An arginine stands at the edge of an alanine-rich patch on phosphoenolpyruvate guanylyltransferase from Gordonia, its long, charged side chain bordering a surface made largely of methyl groups. That patch is our site, and the design is a 65-residue minibinder. Structures and outcomes alike come from computation, with the modelled interface judged each time and nothing measured in the laboratory.

Target sequence: METMDTPSHPDPGGRDLGDVVAVMAVKRLEQAKTRLAAGRQPGQGPLHRALVLAMLTDTVETVSAAGITRIVVISPDDAVLAAAGAAGAVGVREPSESLSTGVSRLNLAFAHAASAVRDRWPAAGRVMFIQADLPAARAGSLRELIASAATHPHAVLTDRDGTGTTILLRATSVTEPPRFGPDSAVAHRSSGAVELDPHHERWPDLRTDVDTADDLEAARSLGLGPRTTAALEDRALHAEDTVPVGNGN

Starting binder: SSSSSSDDDDWYSADEVRAMLAAAGWSDDDIDFVMLLMRVFADKDHGRRISAKRLRRILSSFYNN

Predicted structure:
Amino acid sequence: METMDTPSHPDPGGRDLGDVVAVMAVKRLEQAKTRLAAGRQPGQGPLHRALVLAMLTDTVETVSAAGITRIVVISPDDAVLAAAGAAGAVGVREPSESLSTGVSRLNLAFAHAASAVRDRWPAAGRVMFIQADLPAARAGSLRELIASAATHPHAVLTDRDGTGTTILLRATSVTEPPRFGPDSAVAHRSSGAVELDPHHERWPDLRTDVDTADDLEAARSLGLGPRTTAALEDRALHAEDTVPVGNGN
Amino acid sequence: SSSSSSDDDDWYSADEVRAMLAAAGWSDDDIDFVMLLMRVFADKDHGRRISAKRLRRILSSFYNN
């Protein structure tokens, strides 16, 4: 026995964090968060793209700060993959395959990323599928969530409404695609996931994925990460500089 | 915490990075791509600059292809 001062009860949360690999999926920035763009045209300006990337980066850096340092970001978008790499995650290019019957593009991307996890880290026990747009998420909340799941190897955390999913945790050996999307909370429970904190008494930061302006305000009230904060300040400054020609009087 | 004297302590403004890439012959599209990422990673406490370490990570996406 190497250590004689180990506590009589292991800390499952601490050891479980070293066993977890996080997976995030982000679609093309042109298609991302269009409801948050507030009337901007498709192909959206660099400030909107920066905001989407900032939310991703805050989420990645928070997951890493929680002690989950093996992070995959899957996307078809070059800027997303570059931001992921710059934030210390592994970028995986989403295949441009045809749709599978009955499985959404998002869930195919998650399954492909989970396959990459099995190939790259064959000893990793669990995958955490986590939304990439949790700019208010805190590392402490993630550590608490993982500790709470120590006796629930297949577990789900729902979004603010309780109908969607922000985090799904399960064994890496499961090859079936997850069931993110509309009504995913029911779909994941029906697949055998135990809902963590079903009365929503904990972790509002982990439940607040940002898709609309109302979601962004909810996340702001919880305290945004630094990348998202800076991106919003940049957007506000350019809105105050509303001269379209740049040099107009 | 510990202080370290390293090349990672160098900081660059967006204008400096744009000028460097333009002088190196990078296309406008590739420069705009880097500027997008600088907007995300620029550090408010360093005058909206980016560290040399972060810049190298961003630029590495162009060399790993």

The arginine is the target's R227. Nearby, target helices present A50, A79, A82, A83, A86 and A87, along with L53 and T57. Alanines make a shallow, nonpolar surface that another protein can approach closely. The target's acidic D78, E61, E233 and D234 lie around it.

The binder lays its third helix across this surface through F33, L36, L37, R39, V40 and F41, with R39 also forming a salt bridge to the target's D234. In the following loop, the binder's K44 and R48 pair with E233 and D234, and its fourth helix contributes R54, R57 and S61. Every replacement below is in the binder. Each variant is compared with the baseline, meaning the best design up to that point, which at first is the starting sequence.

We begin with F41W and K44Y, a variant expected to be a much weaker binder. In the baseline, F41 rests against the target's T57, A83, A86 and A87 and makes a backbone hydrogen bond to R227, while K44 pairs with E233. Tryptophan needs more room than phenylalanine, and tyrosine cannot supply lysine's charge. Either could matter, but the variant cannot be placed reliably on the target, so there are no new contacts to consult.

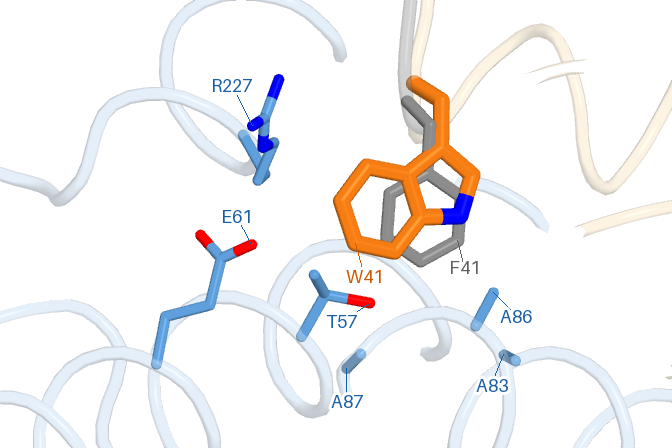
F41W beside the target's T57, A83, A86, A87 and R227, with the old side chain gray, the new one orange and target residues blue. Dashes in these pictures mark polar contacts in a single prediction; a bond that most other predictions lack is treated as absent in the text.

F41Y with R48H scores far below the baseline. The tyrosine keeps the backbone bond to R227 and adds hydrogen bonds to the target's T57 and the backbone of A83 and A87. In the loop, H48 loses the arginine's salt bridge to D234 and finds no steady partner. The lost charge pair may be the cost, or a hydroxyl may sit poorly in a mostly nonpolar spot. Extra hydrogen bonds do not guarantee a better interface.

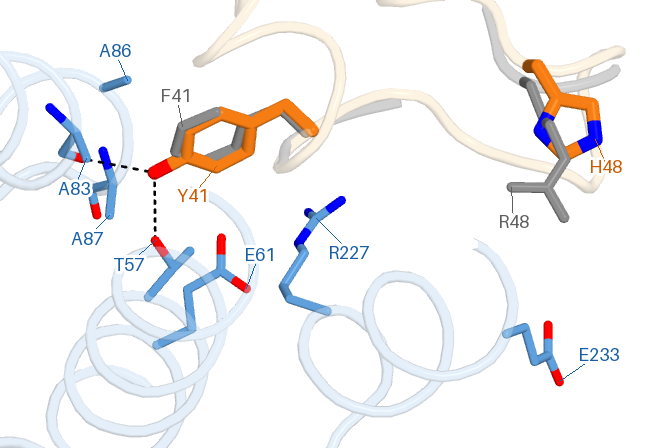
F41Y and R48H, with the target's T57, E61, A83, A86, A87, R227 and E233.

The combination of V40E and F41K is predicted to diminish binding greatly. V40 normally sits against the target's A50 and L53, so both replacements put charges where nonpolar side chains met a nonpolar surface. Stripping water from a charge is expensive without a partner to compensate, which plausibly explains why no dependable binding arrangement emerges.

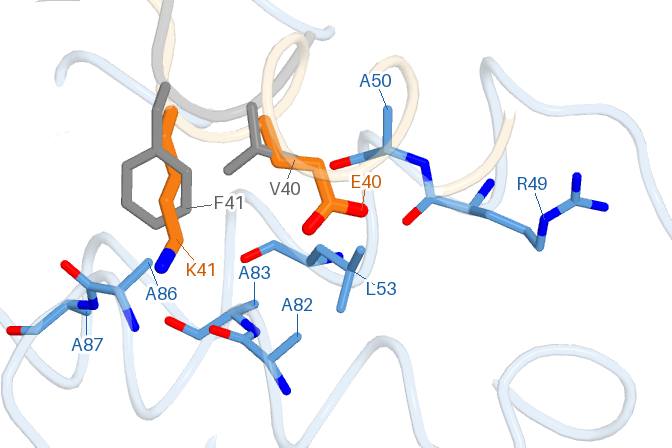
V40E and F41K laid onto the baseline's pose, near the target's A50, L53, A83, A86 and A87.

With R48E and R54A, the design is expected to be a far weaker binder. Position 48 goes from pairing with the target's D234 to holding a like charge beside it. A54 escapes the arginine's awkward proximity to R227, but gives up a salt bridge to E61 and a hydrogen bond to the backbone of A86. The binder's K44 salt bridge and F41 backbone bond also disappear. The acidic rim appears to favor positive partners, though the two replacements cannot be weighed separately.

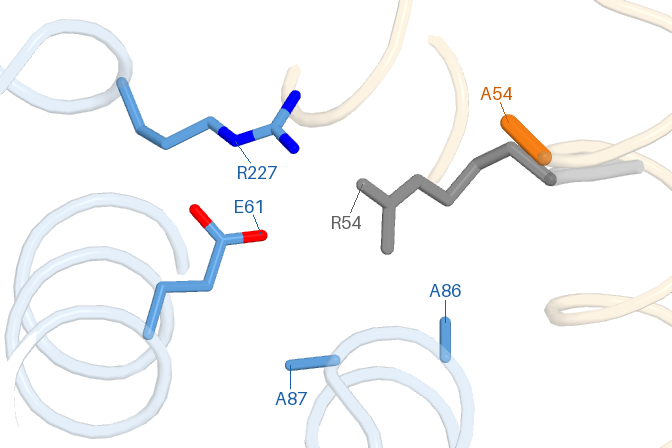
R54A, with the target's E61, A86, A87 and R227.

Next come L36M and F41R, which together score far below the baseline. L36 lies against the target's R49, A50 and L53, and methionine keeps its nonpolar character while changing its shape. Arginine at 41 brings a positive charge toward the alanines and the target's own R227. That looks the harsher change, but the variant's placement is too uncertain to confirm it.

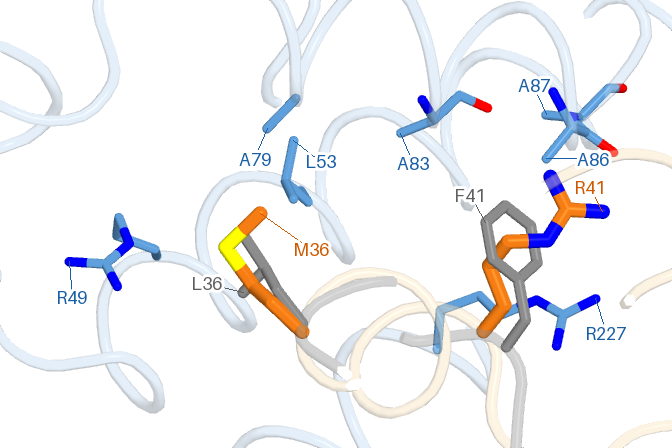
L36M and F41R laid onto the baseline's pose, near the target's R49, L53, A83, A86 and R227.

L37M and F41L are predicted to diminish binding sharply, again without a trustworthy model of the complex. L37 ordinarily covers the target's A82 and A83, next to the area under F41. Both new residues are hydrophobic, so that property alone is evidently insufficient. The branched leucine and flat phenyl ring may fit this surface in a way their substitutes do not.

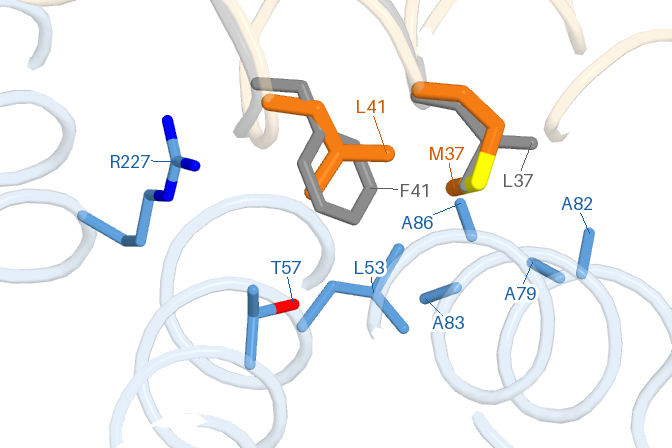
L37M and F41L, with the target's L53, T57, A82, A83, A86 and R227.

A variant carrying L37P and R48K scores far below the baseline. K48 preserves the salt bridge to the target's D234. P37 still touches A83 but leaves A82, and the binder's F33 loses its hold on D78, A79 and A82, while V40 and F62 pick up contacts. Proline lacks the amide hydrogen a helix relies on, so a distortion of the third helix is a reasonable inference.

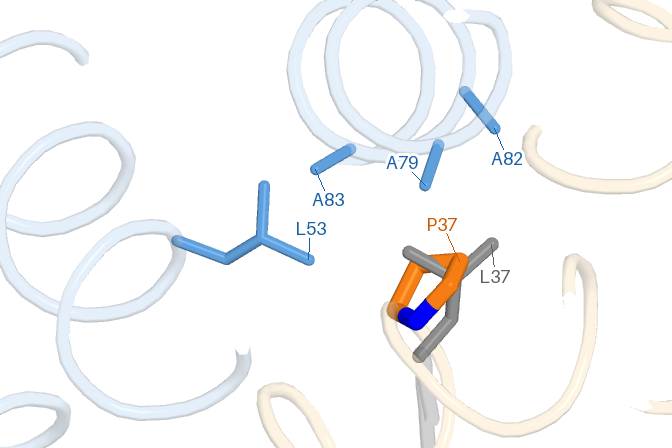
L37P, with the target's L53, A79, A82 and A83.

I31L together with S61Y is predicted to boost binding. Position 31 has no lasting target contact as either residue. At 61, in the fourth helix, serine touched only the target's A82, whereas tyrosine lies against D78, L81 and A82 and hydrogen bonds to D78 and R93. The binder's V40 also reaches T57. Tyrosine suits a boundary like this, with its ring on nonpolar atoms and its hydroxyl among charged groups. It is the likelier source of the gain, although I31L is not tested apart from it. Both replacements enter the baseline.

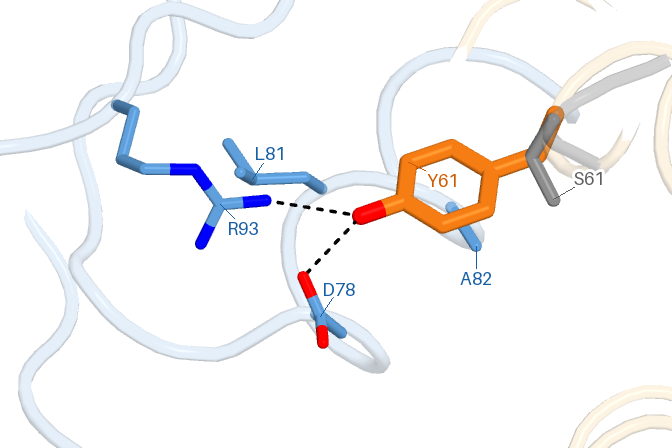
S61Y, with the target's D78, L81, A82 and R93.

R39H and A52G yield what is expected to be a weaker binder. In this baseline, R39 lies against the target's A50. Histidine instead touches and hydrogen bonds to D234, and the binder's V40 slips off T57. Position 52 makes no steady contact before or after, but glycine's flexibility tends to destabilize helices. Lost packing or a looser fourth helix could each account for the result.

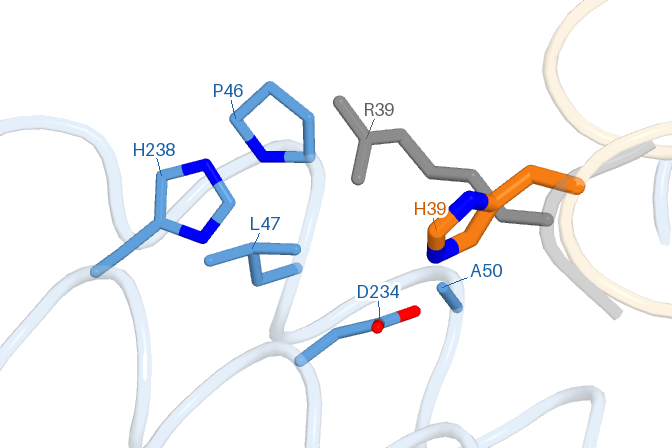
R39H, with the target's P46, L47, A50, D234 and H238.

Pairing L37A with R39H is predicted to diminish binding severely, and the complex has no reliable pose. Alanine removes most of the side chain that covered the target's A82 and A83, while histidine replaces the arginine lying on A50. The drop is larger than when R39H accompanied A52G, which suggests a role for L37 without isolating it.

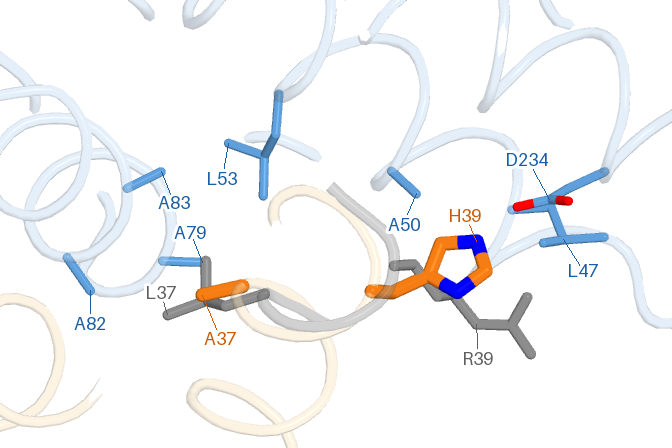
L37A and R39H, with the target's L47, A50, A82, A83 and D234.

The variant with D32E and F33M scores above the baseline. Neither acid at position 32 engages the target steadily. F33 touched the target's D78, A79 and A82, and M33 keeps D78 and A79, so the contacts do not explain the improvement. Perhaps flexible methionine settles more easily here, or glutamate helps because it favors helices more than aspartate does. Both replacements are carried forward.

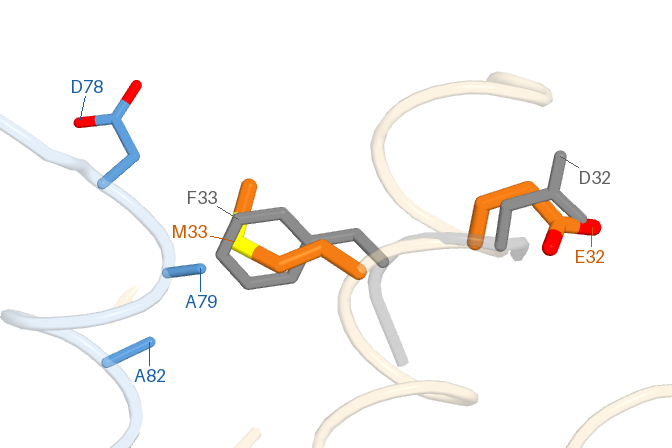
D32E and F33M, with the target's D78, A79 and A82.

Making M33A and L37A together gives a design expected to be a weaker binder. The alanines still reach the same target residues, D78 and A79 from position 33, and A82 and A83 from 37. Elsewhere the fit shifts: the binder's D30 comes near the like-charged D78, V40 leaves A50 and touches R227, L36 reaches A79, and F41 loses its backbone bond. The helix may be resettling to make up for its shortened side chains.

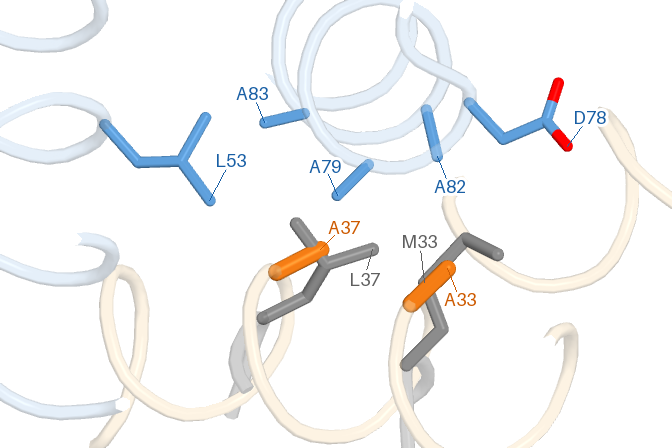
M33A and L37A, with the target's L53, D78, A79, A82 and A83.

L36W with V40Q falls far below the baseline in score. The original residues both rest on the target's A50 and L53, with L36 also reaching R49 and V40 reaching T57. A bulky indole and a longer, polar amide may be hard to accommodate in such close packing, though no convincing complex is available to show how.

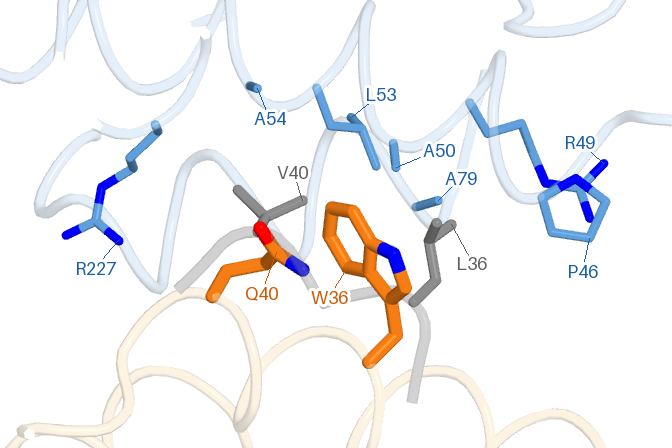
L36W and V40Q, with the target's R49, A50, L53, A54 and R227.

L37A and R39H now return on the baseline containing E32 and M33, and are predicted to diminish binding greatly. This time the contacts can be read. A37 no longer holds the target's A82 or A83, and H39 trades packing on L47 and A50 for a hydrogen bond to D234. F41 loses its backbone bond to R227. The binder's R54 and I58 gain packing on A86, apparently too little to offset the losses along the third helix.

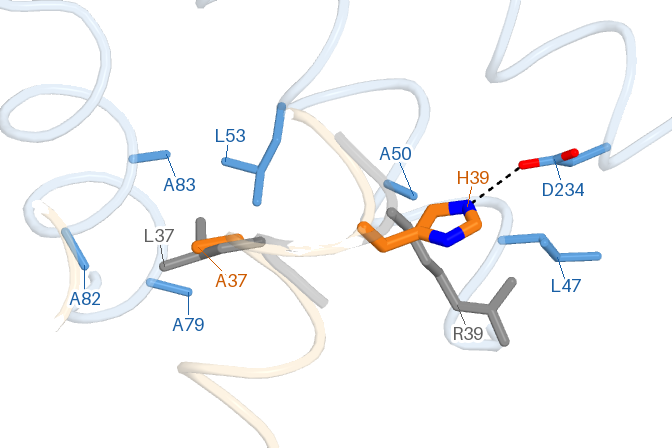
L37A and R39H, with the target's L47, A50, L53, A82, A83 and D234.

W11Y and A22R leave the design scoring about level with the baseline. Position 11 lies in a loop and position 22 in the second helix, and neither has a steady target contact before or after. That fits the lack of change, and the replacements are not kept.

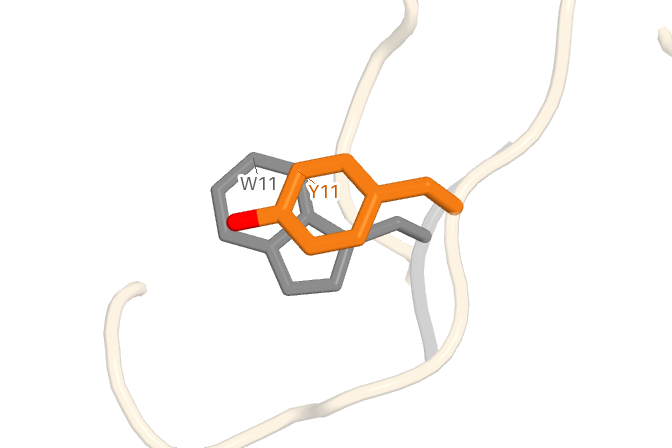
W11Y, with no target residue near enough to be drawn.

The L37A and R48D variant is expected to be a much weaker binder. A37 loses touch with the target's A82 and A83, D48 gives up the salt bridge to D234, and F41's backbone bond goes too. New packing by the binder's R54 on A86 and F62 on A82 does not rescue it. Both a hydrophobic contact and a charge pair are removed, so the blame cannot be divided.

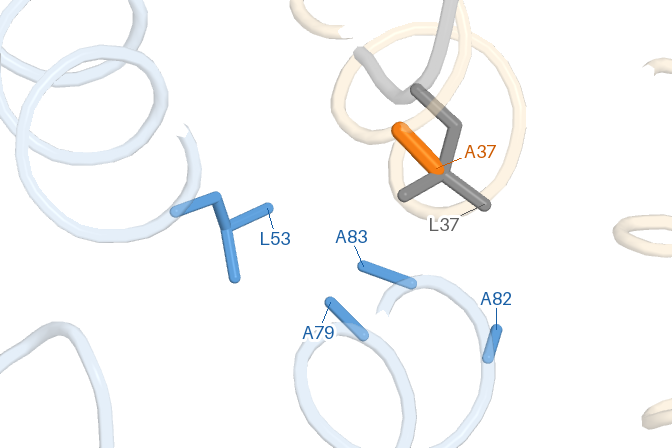
L37A, with the target's L53, A79, A82 and A83.

M33A combined with M35L scores far below the baseline. Here A33 loses the target's D78 and A79, while position 35 stays out of steady contact. The binder's V40 leaves T57 and F41 loses its backbone bond, though F62 gains A82. Position 33 may help seat the whole helix. However, M33A cost less when paired with L37A, so its effect may depend on context, or M35L may contribute through the binder's own packing.

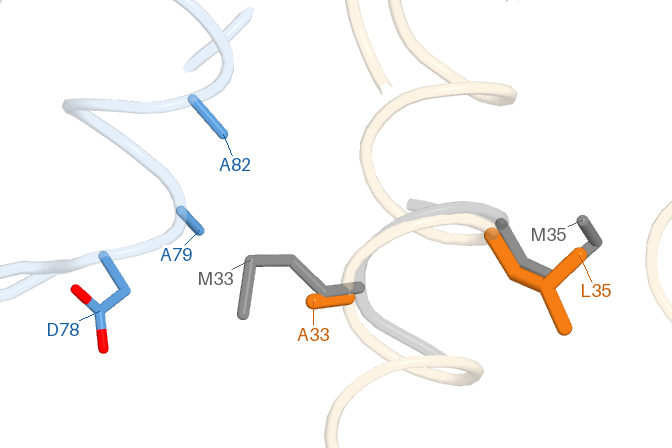
M33A and M35L, with the target's D78, A79 and A82.

The best design overall carries I31L, D32E, F33M and S61Y. It scores far above the starting binder, and its interface is predicted with confidence.

Final binder: SSSSSSDDDDWYSADEVRAMLAAAGWSDDDLEMVMLLMRVFADKDHGRRISAKRLRRILSYFYNN

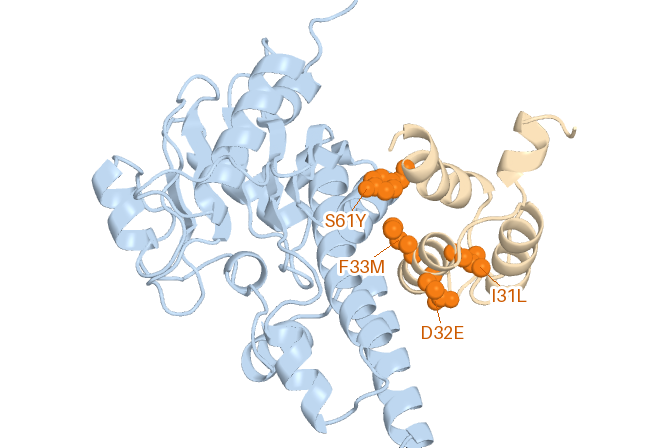
The whole final complex, with the target pale blue, the binder pale orange and the side chains that differ from the start as orange spheres.

For this target, the predictions favor a helix with well-fitted nonpolar side chains over the alanine patch. The binder's L36 and V40 cover the target's A50 and L53, L37 covers A82 and A83, and F41 lies on T57, A83, A86 and A87 with its backbone bonded to R227. Every variant that alters one of these positions scores lower, though always with a second replacement present. At 33, beside D78 and A79, the favored design has methionine.

Around that core, the predictions favor positive binder residues facing the acidic rim, with K44 at E233, R48 at D234 and R54 at E61. They also favor keeping R39 along L47 and A50, and a tyrosine at 61 that packs on L81 and A82 while hydrogen bonding to D78 and R93. They argue against charges, polar groups or extra bulk in the core, proline in the third helix, alanine at 33 or 37, histidine at 39 and an acid at 48.